Fitting a helical minibinder to a DUF982 protein

A protein surface built from strands and loops poses a mixed chemical problem. Greasy side chains lie beside charged ones and exposed backbone, and a binder has to cover the former while compensating any polar group it takes away from water. The target here, a DUF982 domain-containing protein from Cereibacter, presented such a surface to a helical minibinder of 94 residues.

Target sequence: MRPKLFEYPYRVIRWSTTGTMIEEVAGAAHFSVALAAFEAALNAWRDEEMTLQQGARIMRKGLRPREAPTADGSARSISEGTD

Starting binder: MNLRALQRAIQRHAPLADALPNSELSDAVWDGFDLVLERMHENGRPPSRREQRAILRHVRRAARRVRREHGASEEDVREAVRIVERLFRAINAA

Predicted starting complex, target first:
Amino acid sequence: MRPKLFEYPYRVIRWSTTGTMIEEVAGAAHFSVALAAFEAALNAWRDEEMTLQQGARIMRKGLRPREAPTADGSARSISEGTD
Amino acid sequence: MNLRALQRAIQRHAPLADALPNSELSDAVWDGFDLVLERMHENGRPPSRREQRAILRHVRRAARRVRREHGASEEDVREAVRIVERLFRAINAA
């Protein structure tokens, strides 16, 4: 029987853009809850790669850039990763 | 090898695992990958050679069960085990 190492089956992981640092920022028992946390993490940690994982399997991957001025002066949003 | 490098090595083998024609067999391979990652988290390093052998035994048993219960071919069972062995070769070469 495979032992459980993690309390939650779905985890949201933060990957440093300047190093190899890794941090688990959220965990959830249900995918839909983990997905909401993943979306929130993309907003909380701009310019950082996030993964939503079930064990070693990456279910979602995303990076939301820091907003920067554009030529037209509007803030630019990025697409949220789905599917 | 650090955790990010190990995760990347696993992801390089993901297409092979997902290409297996039987989804239950693919799941057995992914369970093996999960064990590799769990050993990294537990010990701060990839699985030792002894642990690699134990993971391979686990994957082989799971794959043989899939063959019996879901009709996977013996060739596909051997391929599932080879995929995990290939990951271990990459880990051992690092």
């Amino acid at each position: 029987m495979r032992p459980k190492l993690f309390e939650y089956p779905y985890r949201v992981i933060r990957w440093s853009t300047t190093g190899t640092m890794i941090e688990e920022v959220a965990g959830a028992a249900h995918f839909s809850v983990a997905l909401a946390a993943f979306e929130a993490a993309l907003n909380a940690w701009r310019d950082e790669e996030m993964t939503l994982q079930q064990g070693a399997r990456i279910m979602r991957k995303g990076l939301r850039p820091r907003e920067a001025p554009t030529a037209d002066g509007s803030a630019r949003s990025i697409s949220e990763g789905t599917d | 090898m650090n955790l990010r490098a190990l995760q990347r090595a696993i992801q390089r083998h993901a297409p092979l695992a997902d290409a297996l024609p039987n989804s239950e067999l693919s799941d057995a391979v992914w369970d093996g990958f999960d064990l590799v990652l769990e050993r990294m988290h537990e010990n701060g390093r990839p699985p030792s050679r002894r642990e690699q052998r134990a993971i391979l035994r686990h994957v082989r048993r799971a794959a043989r069960r899939v063959r019996r219960e879901h009709g996977a071919s013996e060739e596909d069972v051997r391929e599932a085990v080879r995929i995990v062995e290939r990951l271990f070769r990459a880990i051992n070469a690092a």

All structures and binding outcomes described here were computed, so experiments might tell a different story.

In the starting model, the binder's first helix lay against target W15, A56 and I58 and formed salt bridges with target E49 and R57. Its second helix also covered A56 and R57 and reached target L5 and F6. Each trial applied one or more swaps to the parent sequence, meaning the best binder so far.

Trial 1 made the swap L3E in the first helix, and it ranked lower than the parent sequence. Binder L3 had no consistent contact with the target, and the variant could not be placed reliably, so the contacts left the drop unexplained.

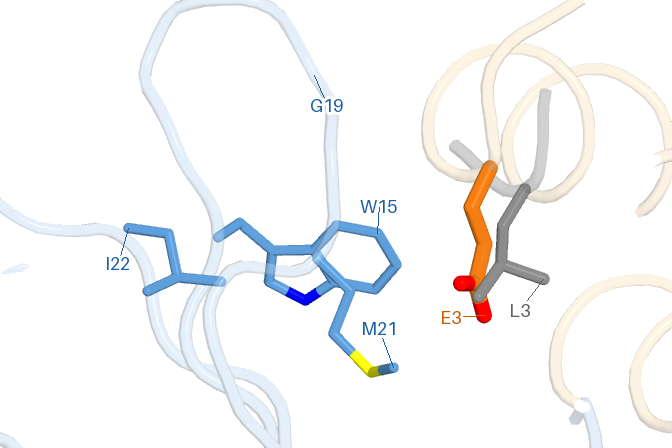
Binder swap L3E, with the old side chain in gray, the new one in orange, and target W15, G19, M21 and I22 in blue. Each close-up shows one of several predicted models, with close polar atoms joined by dashes; the text goes by what most predictions agree on, which may be fewer bonds.

Trial 2 paired Q7E in the first helix with E42M in the second, and predicted affinity was far lower. Binder Q7 had rested on target W15 and hydrogen-bonded to Q53 and the A56 backbone, while binder E42 only grazed target L5. No dependable pose emerged. Glutamate lacks glutamine's hydrogen bond donor and is costly to bury, which may have mattered, though the swaps were not separated.

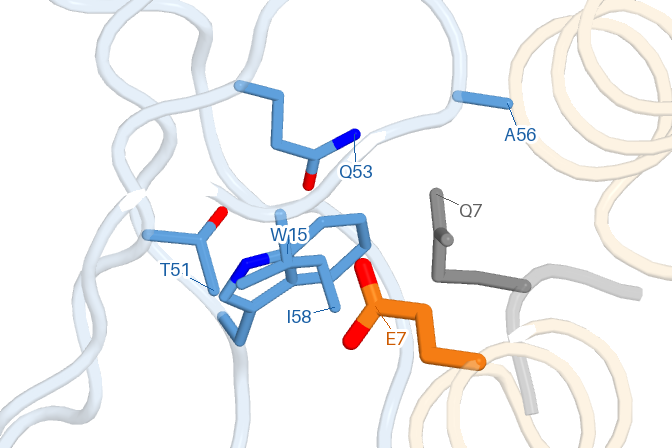
Binder Q7E with target W15, T51, Q53, A56 and I58.

Trial 3 combined N2S in the opening loop with F33L and H41R in the second helix, and ranked far lower. Of the original binder residues, N2 had no regular partner, F33 brushed target A56, and H41 leaned on target L5. The variant's position was uncertain, and no single swap could be blamed.

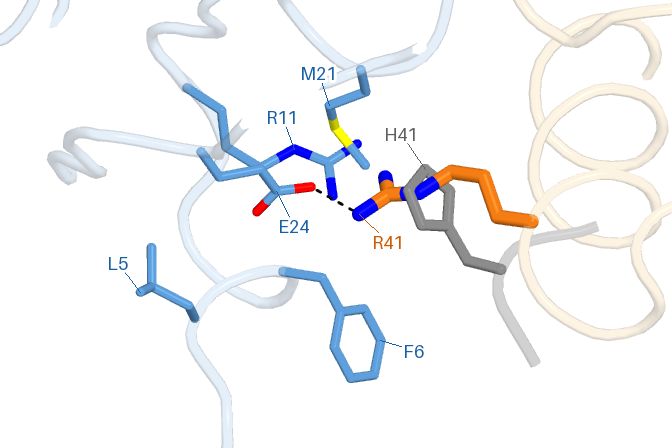
Binder H41R with target L5, F6, M21 and E24.

In trial 4, L3R, Q7K and L37E together were computed to be strongly unfavorable. Binder L3 had been free of lasting contacts, but Q7 and the second helix's L37 both met target A56. Charges beside that small nonpolar residue could be hard to accommodate, although there was no trustworthy model of the complex to confirm it.

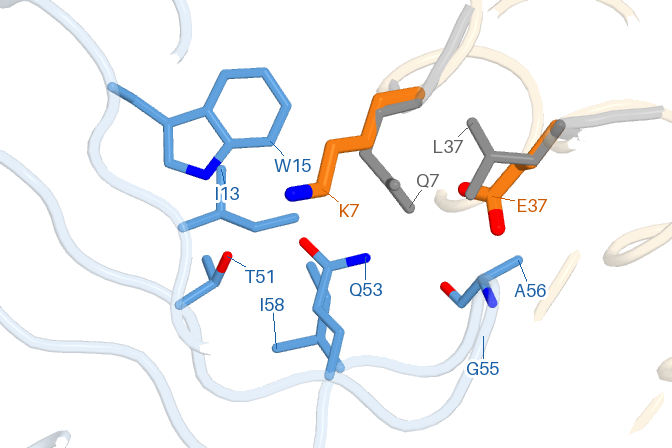
Binder Q7K and L37E, laid onto the earlier pose, with target W15, Q53, A56 and I58.

Trial 5, Q7I with R39Y in the second helix, was inferior by the score. Isoleucine could not supply the side-chain hydrogen bonds of binder Q7, and binder R39 had no stable target contact to lose. With the binding mode unresolved, it was unclear what either new residue did.

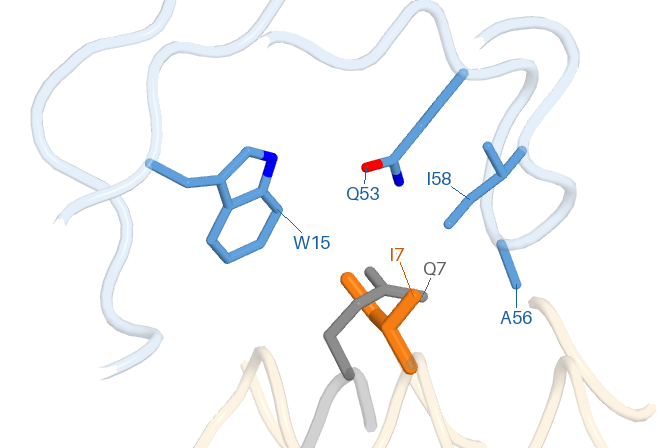
Binder Q7I with target W15, Q53, A56 and I58.

Trial 6 made the swap Q7L, and predicted affinity was far higher. Leucine gave up the hydrogen bonds to target Q53 and A56 and instead nestled among W15, Q53, A56 and I58. Nearby, binder N2 gained a hydrogen bond to the target T18 backbone and contact with G19, while the backbones of binder R4 and target G19 became hydrogen-bonded.

This largely nonpolar patch apparently rewarded close packing more than polar bonds. Shape may have counted too, since the equally greasy isoleucine branches nearer the backbone and had not helped, albeit in the company of another swap. The Q7L variant became the parent sequence.

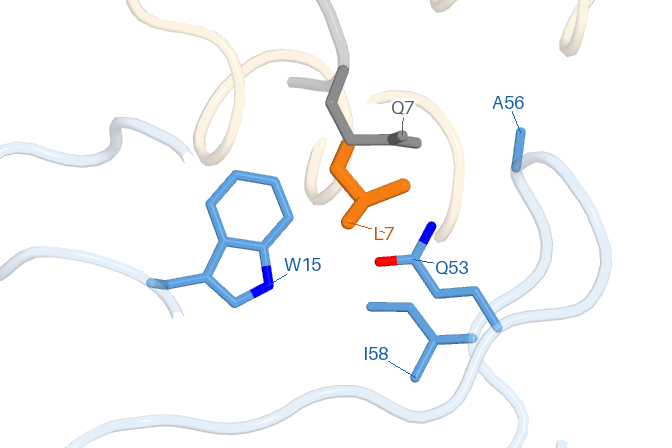
Binder Q7L with target W15, Q53, A56 and I58.

Trial 7 introduced Q11L in the first helix and W30Q in the second, and ranked far below the new parent sequence. Binder Q11 had been hydrogen-bonding to the backbone of target A56 and I58 while touching I58, and binder W30 had covered A56 and R57. The variant had no reliable pose, perhaps because it lost both an amide and a broad aromatic face.

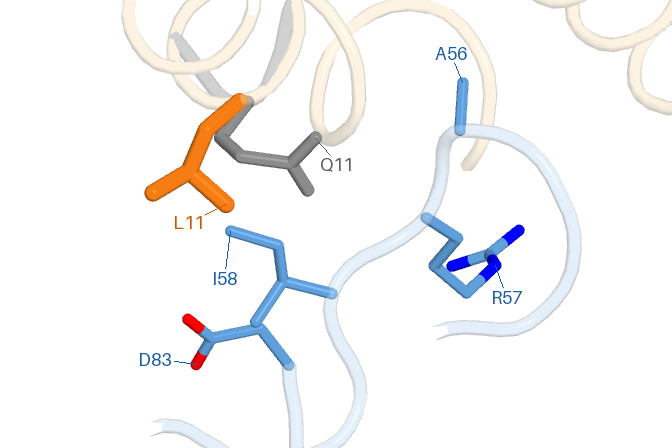
Binder Q11L, laid onto the earlier pose, with target A56, R57 and I58.

For trial 8, R4Q and D18Y in the first helix joined W30E, and predicted affinity was much lower. Binder R4 had formed a salt bridge with target E49, and binder D18 with target R57. The swaps removed those binder charges along with the tryptophan ring over A56. Any of these losses could have contributed, and the modelled arrangement was too doubtful to distinguish them.

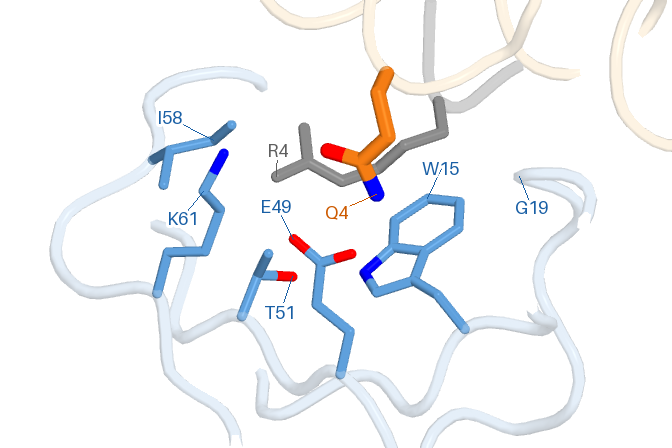
Binder R4Q with target W15, G19, E49 and K61.

Trial 9 put R4L together with D34W in the second helix and was far inferior by the score. Binder L4 still touched target W15 and G19 and kept the backbone hydrogen bond, but met E49 without a salt bridge. Binder W34 lay against target G55 and A56, without aspartate's hydrogen bond to the A56 backbone or its contact with F6. Binder L37 and H41 also let go of target L5. Binder R8 picked up a salt bridge with E49, but close to the like charge of target K61. The new contacts seemingly did not repay the lost ones.

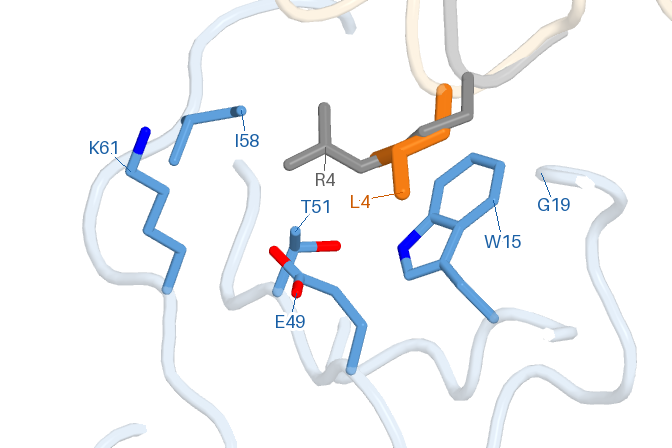
Binder R4L with target W15, G19, E49 and K61.

With R4K, L7E and Q11N, trial 10 ranked far lower. Binder K4 kept the salt bridge to target E49, and binder N11 kept the backbone hydrogen bonds. Binder E7 touched target W15 and hydrogen-bonded to Q53, but no longer packed against A56 or I58. Contacts from binder L3 to target M21 and binder L37 to target L5 also disappeared. A charge in the nonpolar patch was the likeliest culprit, though it was not tested alone.

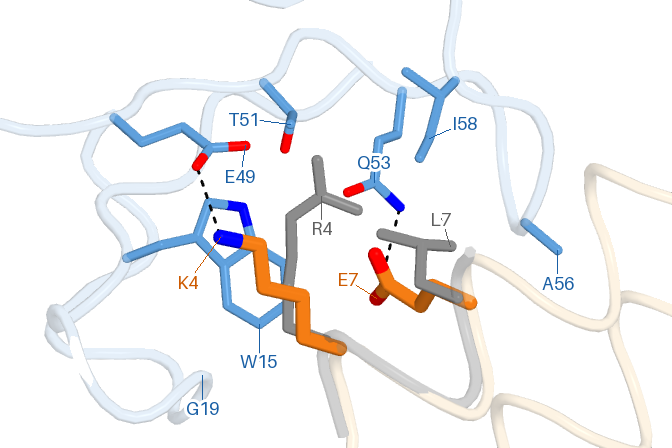
Binder R4K and L7E with target W15, E49, Q53, A56 and I58.

Trial 11, N2S plus L7Q, was computed to be highly unfavorable. Binder S2 lost asparagine's hold on target T18 and G19. Binder Q7 recovered its original hydrogen bonds and touched target W15 and I58, while binder Q11 lost its bond to the I58 backbone. Gains elsewhere, including a salt bridge from binder E38 to target R2, did not compensate. The result agreed with the preference for leucine in trial 6, although N2S may have shared the cost.

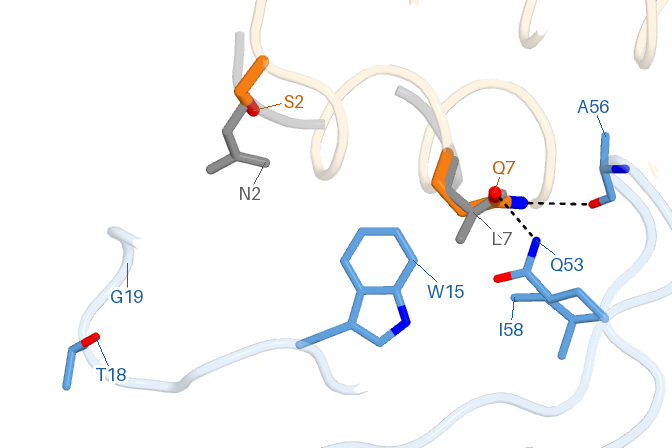
Binder L7Q and N2S with target W15, T18, G19, Q53, A56 and I58.

Trial 12 tested Q11L alone, and predicted affinity was far lower. Leucine's side chain could not hydrogen-bond to the backbone of target A56 and I58, and no convincing complex was found. The exchange that helped at binder position 7 thus hurt one helical turn away, probably because the partner there included polar backbone.

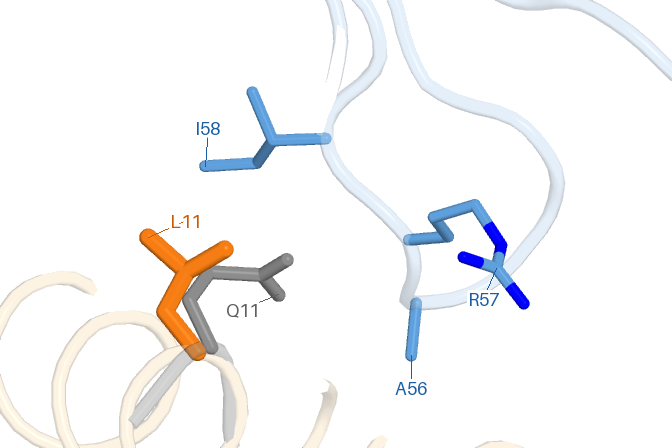
Binder Q11L, superimposed on the earlier pose, with target A56, R57 and I58.

In trial 13, Q11A ranked far below the parent sequence. Alanine made no lasting contact with the target, and binder L7 also lost touch with target I58. Leucine's bulk was therefore unlikely to be the whole problem at position 11, which seemed to need reach and a polar tip.

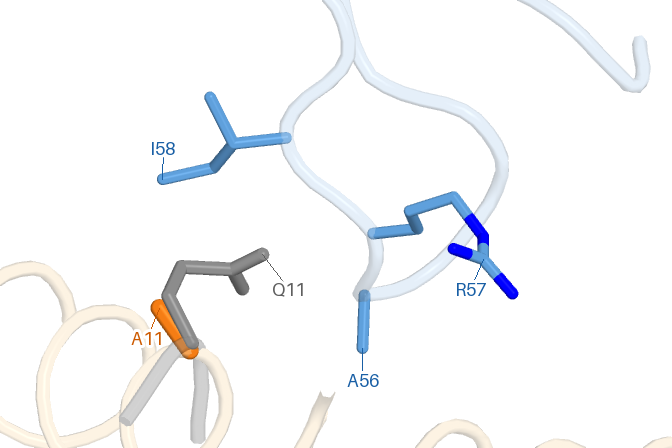
Binder Q11A with target A56, R57 and I58.

Trial 14 combined L3E, Q11I and F33N and was much inferior by the score. In this parent sequence, binder L3 lay against target W15 and M21, and binder F33 only skimmed A56. Isoleucine again removed the polar tip at position 11, a plausible cause, but the other swaps and an uncertain pose prevented a firm assignment.

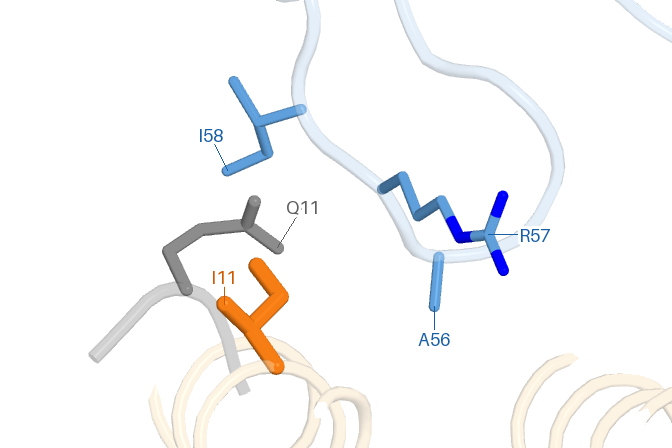
Binder Q11I with target A56, R57 and I58.

A5E in the first helix, W30F and H41R made up trial 15, which ranked far lower. Binder A5 had no persistent partner, W30 covered target A56 and R57, and binder H41 touched target L5 and M21. A smaller ring at position 30 or a charge at 41 might have disturbed that packing, but the variant could not be positioned well enough to tell.

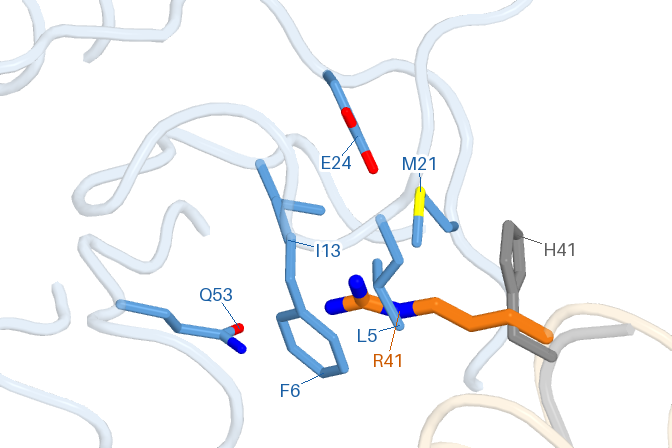
Binder H41R, laid onto the earlier pose, with target L5, F6, M21 and E24.

Trial 16 paired Q11E with L35E in the second helix, and predicted affinity was higher. Binder E11 stayed against target I58 and traded the backbone hydrogen bonds for a salt bridge with target K61. Glutamate has glutamine's length, so it could plausibly preserve the packing while answering a nearby positive charge. Binder position 35 had no regular target contact before or after, which pointed toward Q11E without proving it responsible. Both swaps entered the parent sequence.

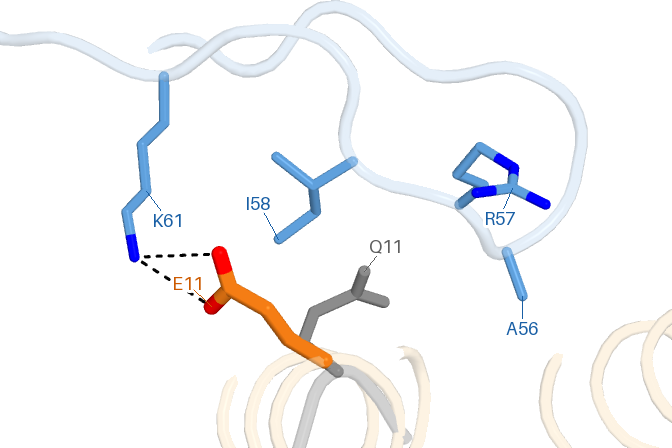
Binder Q11E with target A56, R57, I58 and K61.

In trial 17, D18I with D34N was computed to be strongly unfavorable. Binder D18 had paired with target R57, and binder D34 had hydrogen-bonded to the target A56 backbone. Isoleucine cannot form a salt bridge, and asparagine is generally a weaker acceptor than aspartate. Either change might explain the drop, and no clear pose was available to decide.

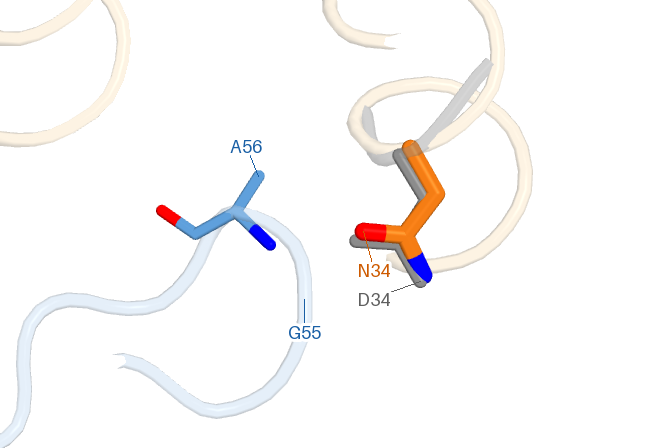
Binder D34N, laid onto the earlier pose, with target G55 and A56.

Trial 18 brought together L3E, L37A and, in the third helix, H58R, and ranked higher. Binder E3 kept its contact with target W15 and its backbone hydrogen bond to G19, but left M21. Binder A37 still touched target A56, and binder position 58 remained without a consistent partner. Binder L7 lost contact with target Q53 and I58, so the contacts did not explain the gain. L3E alone had ranked lower in trial 1, suggesting that its effect depended on context or was outweighed here. All three swaps were kept.

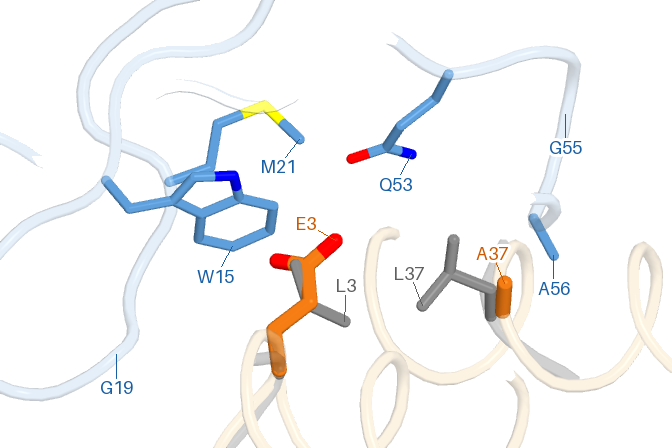
Binder L3E and L37A with target W15, G19, M21, Q53, G55 and A56.

That variant was the best overall and ranked far higher than the starting binder. It carried L3E, Q7L, Q11E, L35E, L37A and H58R, and its interface was predicted with confidence.

Final binder: MNERALLRAIERHAPLADALPNSELSDAVWDGFDEVAERMHENGRPPSRREQRAILRRVRRAARRVRREHGASEEDVREAVRIVERLFRAINAA

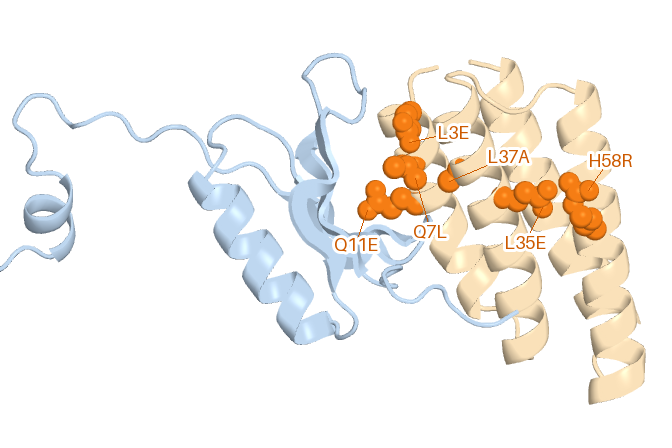
The final complex, with the target in pale blue, the binder in pale orange, and side chains that differ from the start as orange spheres.

Taken together, the predictions favored a nonpolar center with well-matched polar groups around it. The clearest preference was for leucine at binder position 7, against target W15 and A56. Binder I10, W30 and A37 completed the cover over A56, and binder H41 touched target M21. At binder position 11, the predictions favored a long polar side chain beside target I58, either glutamine bonding to backbone or glutamate pairing with K61.

Around that center, the favored design set binder R4 and R8 against target E49, binder D18 against target R57, and binder D34 against the A56 backbone, while binder residues 2 to 4 held the target's T18 and G19 loop. Support for particular side chains at these positions, and at 30 and 41, was less direct, resting on combined swaps or modelled contacts alone. The predictions argued against a charge at position 7, a nonpolar residue at 11, and combinations that removed the tryptophan at 30 or the aspartates at 18 and 34.